Researcher: The target is a DUF5069 domain-containing protein: MAEKHTPETIVPIIPSGTAGPLGILHLPRLWTKLTLGNAGLLPEDYHYCGQGFDQLTISNLGLDKDSLLAFVKEKKPTYVQFEEYVKKHGKTDAQTITIHNEAIRGYIHAPDLAKKMREELGVTDETLSHAVALNMLDDLALLHRKVNQNR

The starting design is a 68-residue minibinder: SEELEFYMKMYGEDTMKRLIKAFVREYGEAEGIRLLKEFRDEAKAKADKSASDKAMYLALDKALKKLQ

Structure prediction before any mutation:
């Protein structure tokens, strides 16, 4: 009975603070969201290629957004093949990666949004405002809700 | 523009402080600052055609001037 209520979408629980072999934060999550989105499996609240870290990552790496999206849609690359594309078509020198990674790590949500997120999540640490952490907790909360719906 | 405002938020003051610390930690103070000045100058050269490069230039220039 619980399996009958398994949601048709998959929570992209790879957090923005995770890097693959290239060392680029958010890149695994970007690939995951694009891959799930192209298959119709991305949850409704998630933007396929939004104005947040997705756009920042594409811009920081000097990638062409339309070309990247077309590549993923047409070739359906594995994550390893996706990193090969990024290395071939993007800027992946150590300094560029450091600049990008610090932008990801350093982004804090606006005070009102961070407070709302903390309240909805049940977080009592009033200093938690970093987007990577709060967004990851949102992912885990959605996962918890989906696996326990009807319980 | 909305695009410039987006990138200015992403390259905020806290991000620039973290970036300077990361470069100094990785490359030493002199080389870390030199590399960041190089990135600032490269971004300035592209700023007329790129909102992200304009935001990077403005953010880095402001942060580096505070170190003088």
């Amino acid at each position: 009975m619980a399996e009958k209520h398994t949601p048709e979408t998959i929570v992209p629980i790879i957090p923005s603070g995770t890097a693959g072999p290239l060392g680029i934060l958010h890149l695994p999550r970007l690939w995951t969201k694009l891959t799930l989105g192209n298959a119709g499996l991305l949850p409704e609240d998630y933007h396929y290629c939004g104005q947040g870290f997705d756009q920042l990552t594409i811009s920081n790496l000097g990638l062409d957004k339309d070309s990247l999206l077309a590549f993923v849609k047409e070739k359906k690359p594995t994550y390893v093949q996706f990193e090969e594309y990024v290395k071939k078509h993007g800027k992946t020198d150590a300094q560029t990666i450091t600049i990008h990674n610090e932008a990801i790590r350093g982004y804090i949500h606006a005070p009102d949004l961070a407070k709302k997120m903390r309240e909805e999540l049940g977080v009592t640490d009033e200093t938690l405002s970093h987007a990577v952490a709060l967004n990851m907790l949102d992912d885990l909360a959605l996962l918890h809700r989906k696996v326990n719906q009807n319980r | 523009s909305e695009e410039l405002e987006f990138y200015m938020k992403m390259y905020g003051e806290d991000t620039m402080k973290r970036l300077i610390k990361a470069f100094v930690r990785e490359y030493g103070e002199a080389e870390g600052i030199r590399l960041l000045k190089e990135f600032r100058d490269e971004a300035k050269a592209k700023a007329d055609k790129s909102a992200s490069d304009k935001a990077m230039y403005l953010a880095l220039d402001k942060a580096l001037k505070k170190l003088q």

How does it sit?

Modeller: Both the complexes and the binding outcomes are computed, not measured. The binder's Phe6, Tyr7, Met10 and Tyr11 cover the target around Gln55 and Leu56, while binder helix 2 lies along the target helix bearing Gln95, Ile99 and Glu102. Each step modifies the best design so far, the reference, and only improvements carry forward.

Researcher: Is the Leu19Gln, Tyr27Ile variant worth synthesizing for tighter binding?

Modeller: No, it is predicted to bind far worse. In binder helix 2, Leu19 rests against target Thr98, Ile99 and Glu102, and Tyr27 hydrogen-bonds to target Gln95. The variant has no reliable placement. A polar glutamine may suit that patch poorly, but either substitution could be responsible.

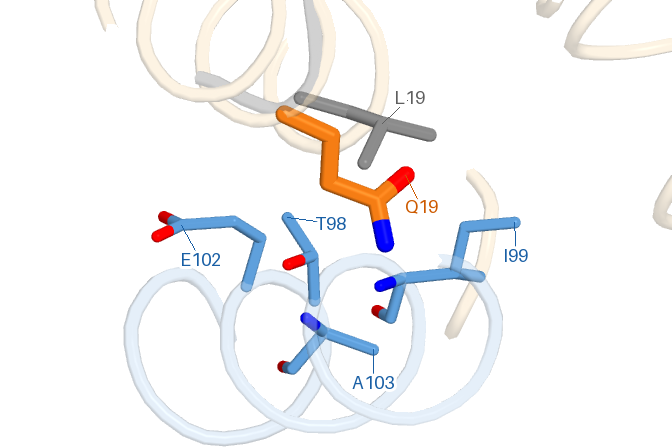
Leu19Gln overlaid on the reference pose near target Thr98, Ile99 and Glu102, with the old side chain gray, the new orange and target residues blue. These views use one predicted model apiece and draw its polar contacts as dashes; some don't hold up in repeat predictions, and the text doesn't count them.

Researcher: Does Phe39Ala tend to improve or spoil binding?

Modeller: Neither, according to the prediction. The helix 3 ring lies against target Gln95 and Ile99, whereas alanine only grazes Ile99, so this packing seems dispensable.

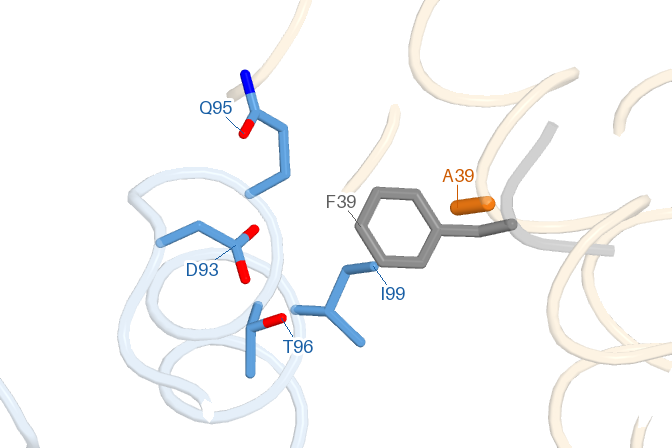
Phe39Ala beside target Gln95 and Ile99.

Researcher: Rate Phe6His as positive, negative or null for affinity.

Modeller: Negative, as modelled. In helix 1, phenylalanine covers target Gln51, Gly52 and Gln55. Histidine keeps only Gln51, adding a hydrogen bond to its backbone that apparently cannot replace the broader packing.

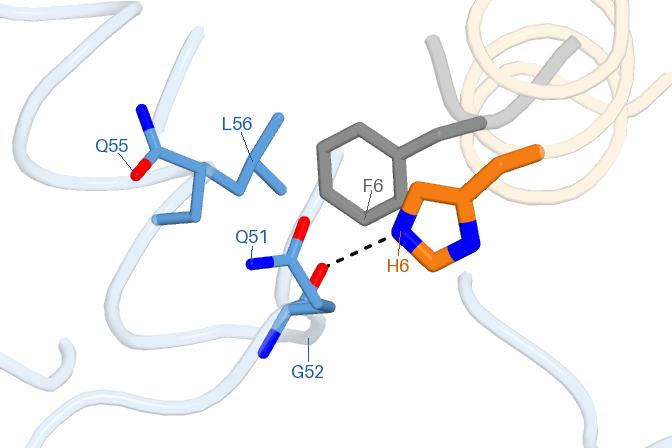
Phe6His beside target Gln51, Gly52 and Gln55.

Researcher: Do Phe39Ile and Met56Ser make a better or a worse binder?

Modeller: Neither; predicted binding stays comparable. Isoleucine still meets target Ile99, which the helix 4 methionine only brushes, so serine probably has little to lose.

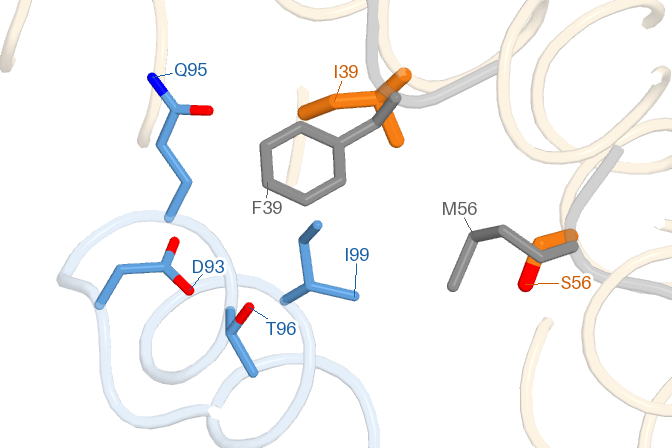
Phe39Ile and Met56Ser beside target Gln95 and Ile99.

Researcher: Are Thr15Val and Phe39Ala likely to make the binder stickier?

Modeller: No, expect about the same binding. Valine in helix 2 keeps threonine's contact with target Ala103 and adds Gly106. Since Phe39Ala alone is also neutral, that addition seems to matter little.

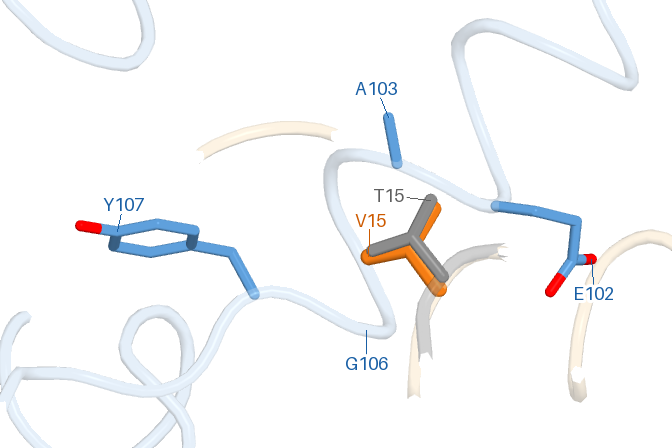
Thr15Val beside target Ala103 and Gly106.

Researcher: Suppose Leu19Lys and Leu35Asn are present. Is this a poorer binder?

Modeller: Yes, far poorer in the prediction, with no dependable docking. Binder Leu35, in helix 3, only skims target Gln95. I suspect the charge replacing Leu19 against target Ile99, though neither substitution is isolated.

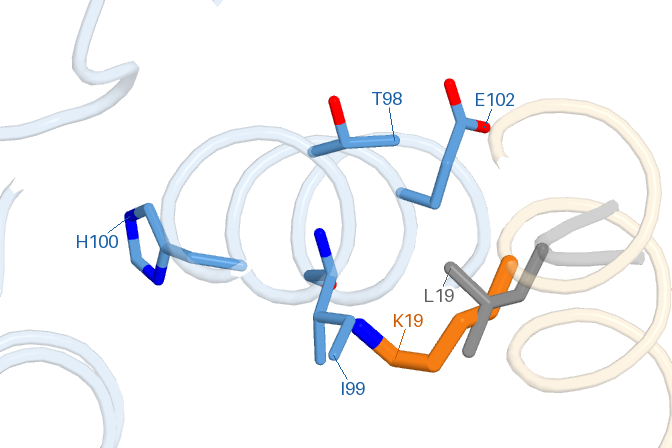
Leu19Lys overlaid on the reference pose near target Thr98, Ile99 and Glu102.

Researcher: Is Phe23Ser worth making if I want tighter binding?

Modeller: No, its computed binding is far worse. The helix 2 ring spans target Gln95, Thr98 and Ile99. Small, polar serine presumably cannot cover that surface, and the binder's placement becomes uncertain.

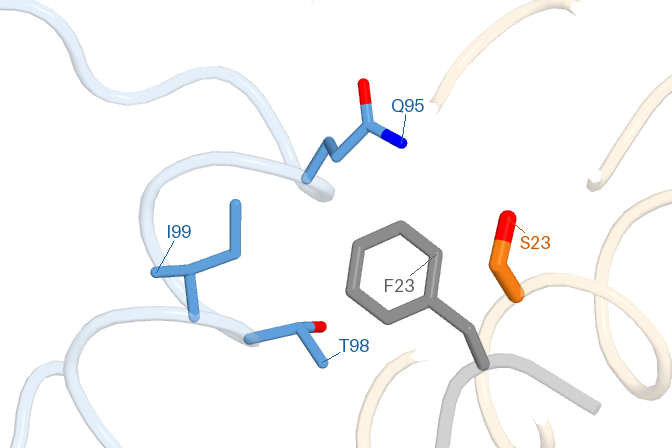
Phe23Ser beside target Gln95, Thr98 and Ile99.

Researcher: Does Asp14Asn improve binding or spoil it?

Modeller: It greatly improves predicted binding, and this variant becomes the reference. The helix 2 aspartate has no stable target contact, while asparagine hydrogen-bonds to the backbone of target Gly106. A plausible reason is that an amide can donate a hydrogen bond, which a carboxylate cannot. Binder Leu35 also settles against target Gln95.

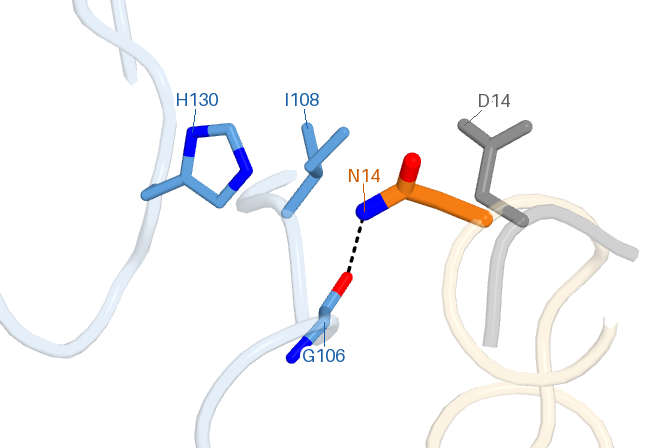
Asp14Asn beside target Gly106 and Ile108.

Researcher: How do you rate Met10Ile with Tyr11Val for affinity?

Modeller: Strongly negative in the prediction, with no trustworthy pose. In the reference, helix 1's Met10 reaches target Phe53, Leu56 and Tyr107. The binder's loop residue Tyr11 touches target Leu56 and Ala103 and hydrogen-bonds to Asn60. Shorter, branched side chains may not span those distances.

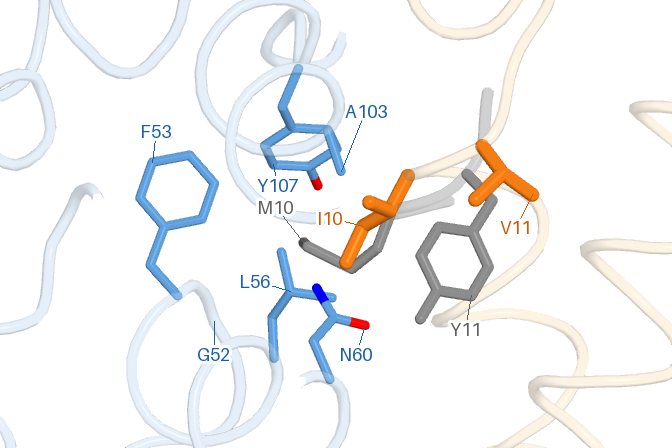
Met10Ile and Tyr11Val beside target Leu56, Asn60 and Tyr107.

Researcher: Is the binder better or worse with Tyr11Phe and Phe39Trp?

Modeller: Better, as predicted, and both carry forward. Phenylalanine gives up the bond to target Asn60 but still meets Leu56 and Ala103. The larger tryptophan extends its position's packing from target Ile99 to Gln95 and Thr96, and hydrogen-bonds to Gln95. That may explain the gain, but this step cannot apportion credit.

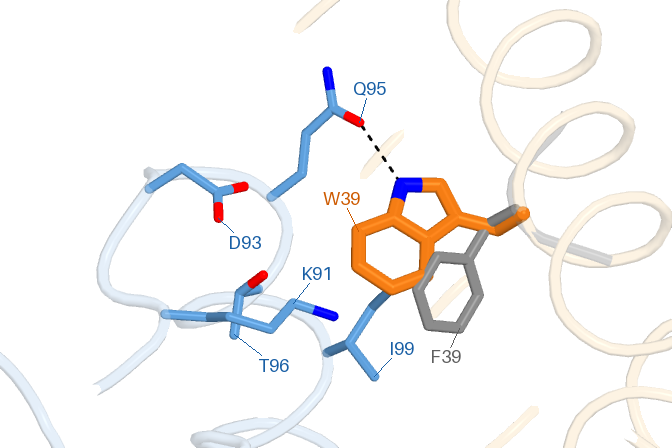
Phe39Trp beside target Gln95, Thr96 and Ile99.

Researcher: Is Tyr7Gly likely to make it stickier?

Modeller: No, it is expected to be much less sticky. The helix 1 tyrosine hydrogen-bonds to target Gln55 and Ser59 and leans on Leu56. Glycine loses all of this and may also loosen the helix.

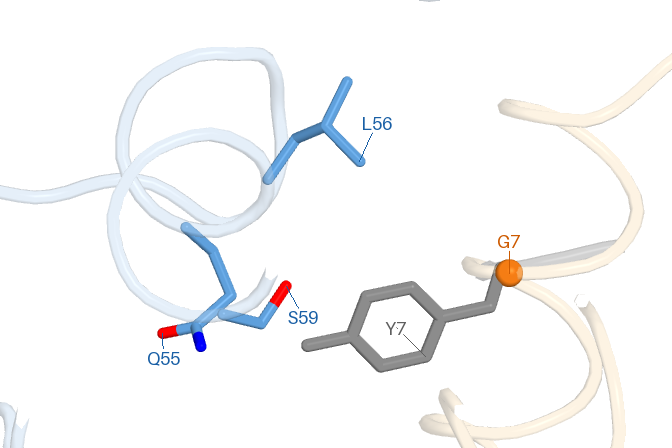
Tyr7Gly beside target Gln55, Leu56 and Ser59.

Researcher: With Tyr7His and Ala22Ile, does it become a poorer binder?

Modeller: Yes, a far poorer one as modelled. Histidine touches target Leu56 but makes neither of tyrosine's hydrogen bonds, and binder Asn14 loses its bond to target Gly106. Isoleucine in helix 2 meets target Glu102 as alanine does, so histidine is the likelier cause.

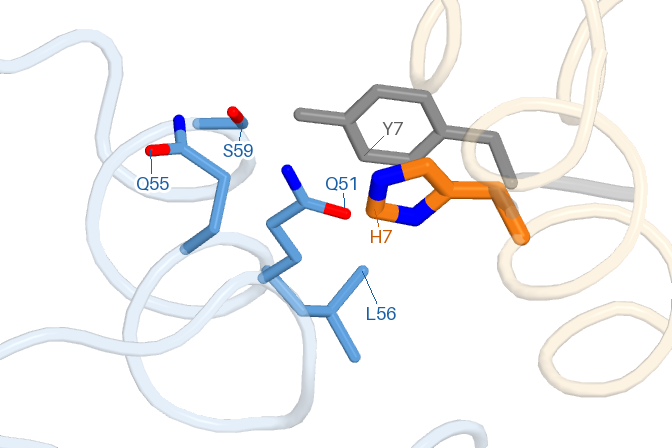
Tyr7His beside target Gln55, Leu56 and Ser59.

Researcher: Does Ser52His with Met56Phe merit synthesis for tighter binding?

Modeller: Yes, predicted binding improves, and both helix 4 substitutions join the reference. Where serine hardly reaches target Ser59, histidine rests on it and hydrogen-bonds to Asn60. Phenylalanine firms up methionine's glancing contact with target Ile99. Either ring may help by filling space, although binder Leu19 loses its packing with target Thr98 and Glu102.

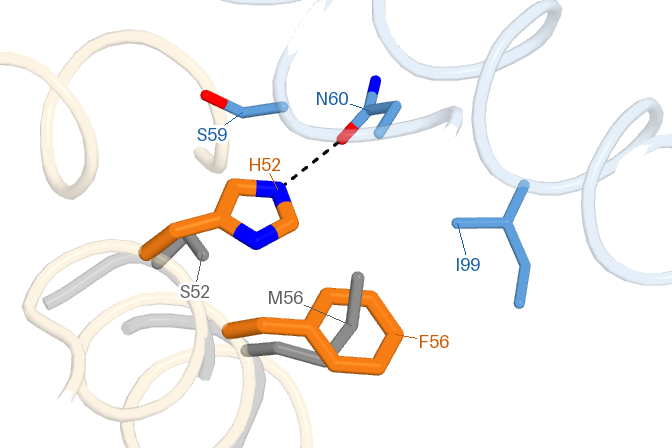
Ser52His and Met56Phe beside target Ser59, Asn60 and Ile99.

Researcher: Do Tyr7Leu and Leu35Met tend to help or harm binding?

Modeller: They are predicted to harm it badly. Methionine preserves the contact with target Gln95, but the new leucine only grazes target Leu56 and cannot hydrogen-bond to Gln55 or Ser59. That again points to the missing tyrosine, though binder Trp39 also loses its bond to target Gln95.

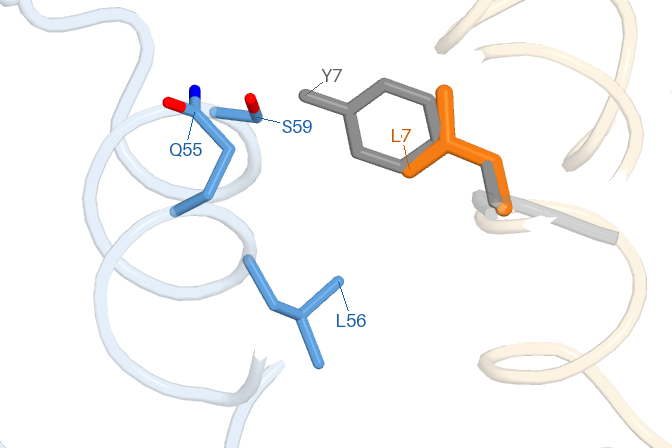
Tyr7Leu beside target Gln55, Leu56 and Ser59.

Researcher: Is Arg18Glu with His52Ser positive, negative or null?

Modeller: Strongly negative for computed affinity, and no convincing pose emerges. Binder Arg18, in helix 2, forms a salt bridge with target Glu102, despite nearby Arg105. Glutamate may repel Glu102, while serine probably forfeits histidine's bond to target Asn60. Both could contribute.

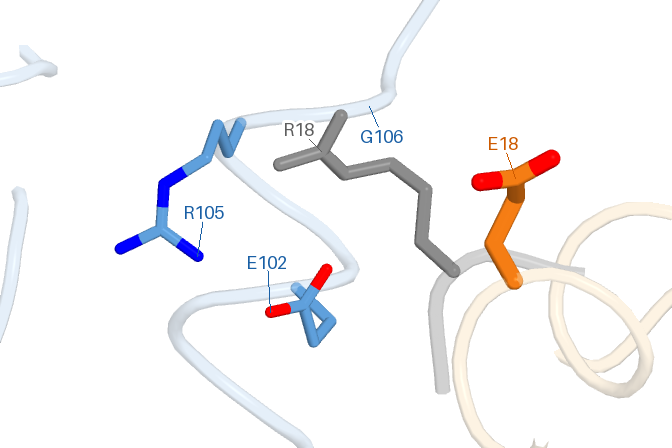
Arg18Glu beside target Glu102 and Arg105.

Researcher: Do Met10Tyr and His52Gly give a better or a worse binder?

Modeller: A far worse one, by prediction. Tyrosine keeps methionine's partners and adds target Gly52, but binder Phe11 loses target Leu56, perhaps through crowding. Glycine gives up histidine's contacts with target Ser59 and Asn60. The two effects cannot be separated.

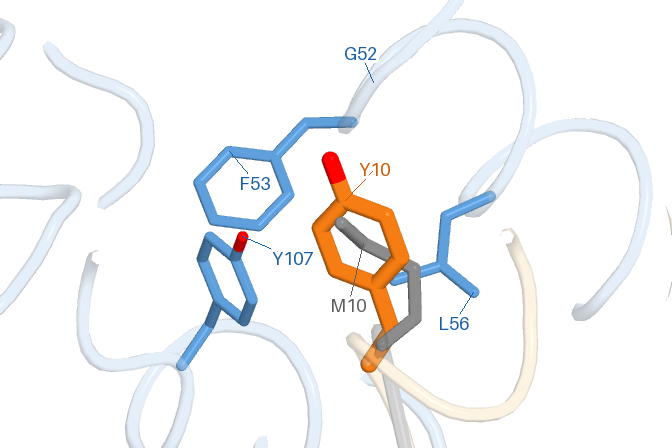
Met10Tyr beside target Gly52, Phe53, Leu56 and Tyr107.

Researcher: Is a variant with Phe23Tyr and Leu35Arg likely to be stickier?

Modeller: No, expect it to be far less sticky. Tyrosine loses target Ile99 and only brushes Gln95 and Thr98, while arginine drops leucine's contact with Gln95. Added polarity may suit this patch poorly.

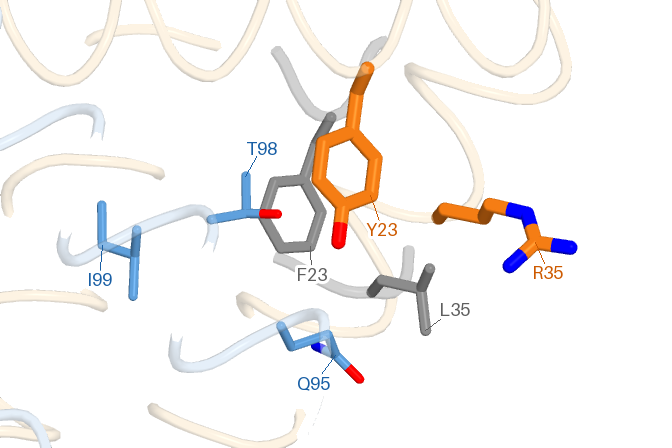
Phe23Tyr and Leu35Arg beside target Gln95, Thr98 and Ile99.

Researcher: Suppose it carries Met10Val and Phe11Val. Is binding poorer?

Modeller: Yes, predicted binding is far poorer. Binder Val10 keeps target Leu56 and Tyr107 but misses Phe53, and Val11 makes no lasting target contact. Both remain hydrophobic, which suggests that reach matters too.

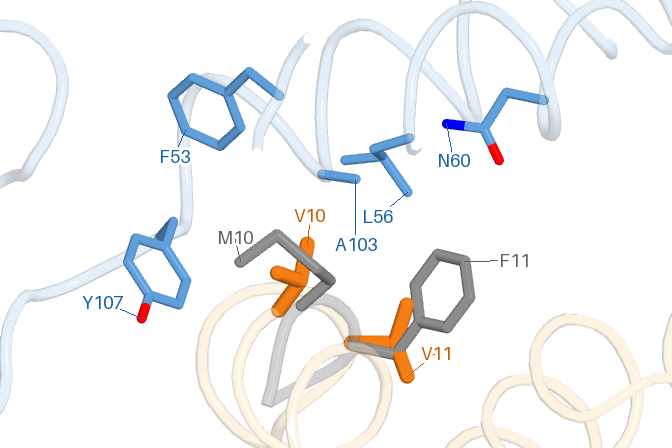
Met10Val and Phe11Val beside target Phe53, Leu56, Ala103 and Tyr107.

Researcher: Which design ranks highest overall?

Modeller: The one with Tyr11Phe, Asp14Asn, Phe39Trp, Ser52His and Met56Phe: SEELEFYMKMFGENTMKRLIKAFVREYGEAEGIRLLKEWRDEAKAKADKSAHDKAFYLALDKALKKLQ

It is predicted to bind far better than the start, and its interface is modelled with confidence.

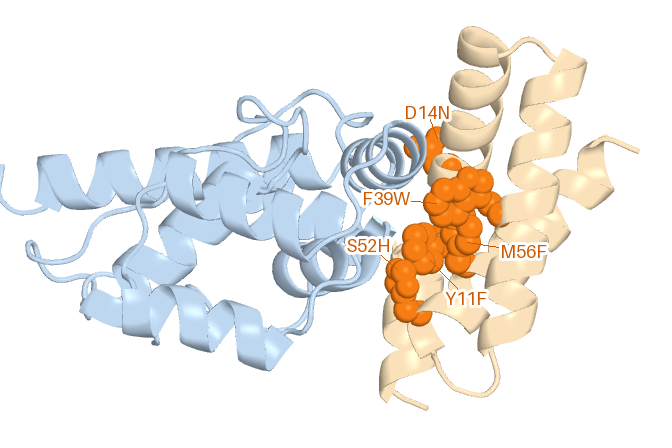
The whole final complex, with the target pale blue, the binder pale orange and side chains that differ from the start as orange spheres.

Researcher: What does this target want from a binder?

Modeller: The predictions most clearly favor four binder residues: Phe6 across target Gln51, Gly52 and Gln55; Tyr7 bonding to target Gln55 and Ser59; a neutral Asn14 at the backbone of target Gly106; and Phe23 against target Ile99.

Paired substitutions suggest keeping the binder's long Met10 and an aromatic residue 11 over target Leu56, hydrophobic Leu19 against target Ile99, and Arg18 opposite target Glu102. The binder's Trp39, His52 and Phe56 rings accompany further predicted gains, though positions 39 and 56 tolerate smaller residues in the starting design. The predictions argue against shortening binder residues 7, 10 and 11, adding polarity at 19 or 23, and reversing the charge at 18.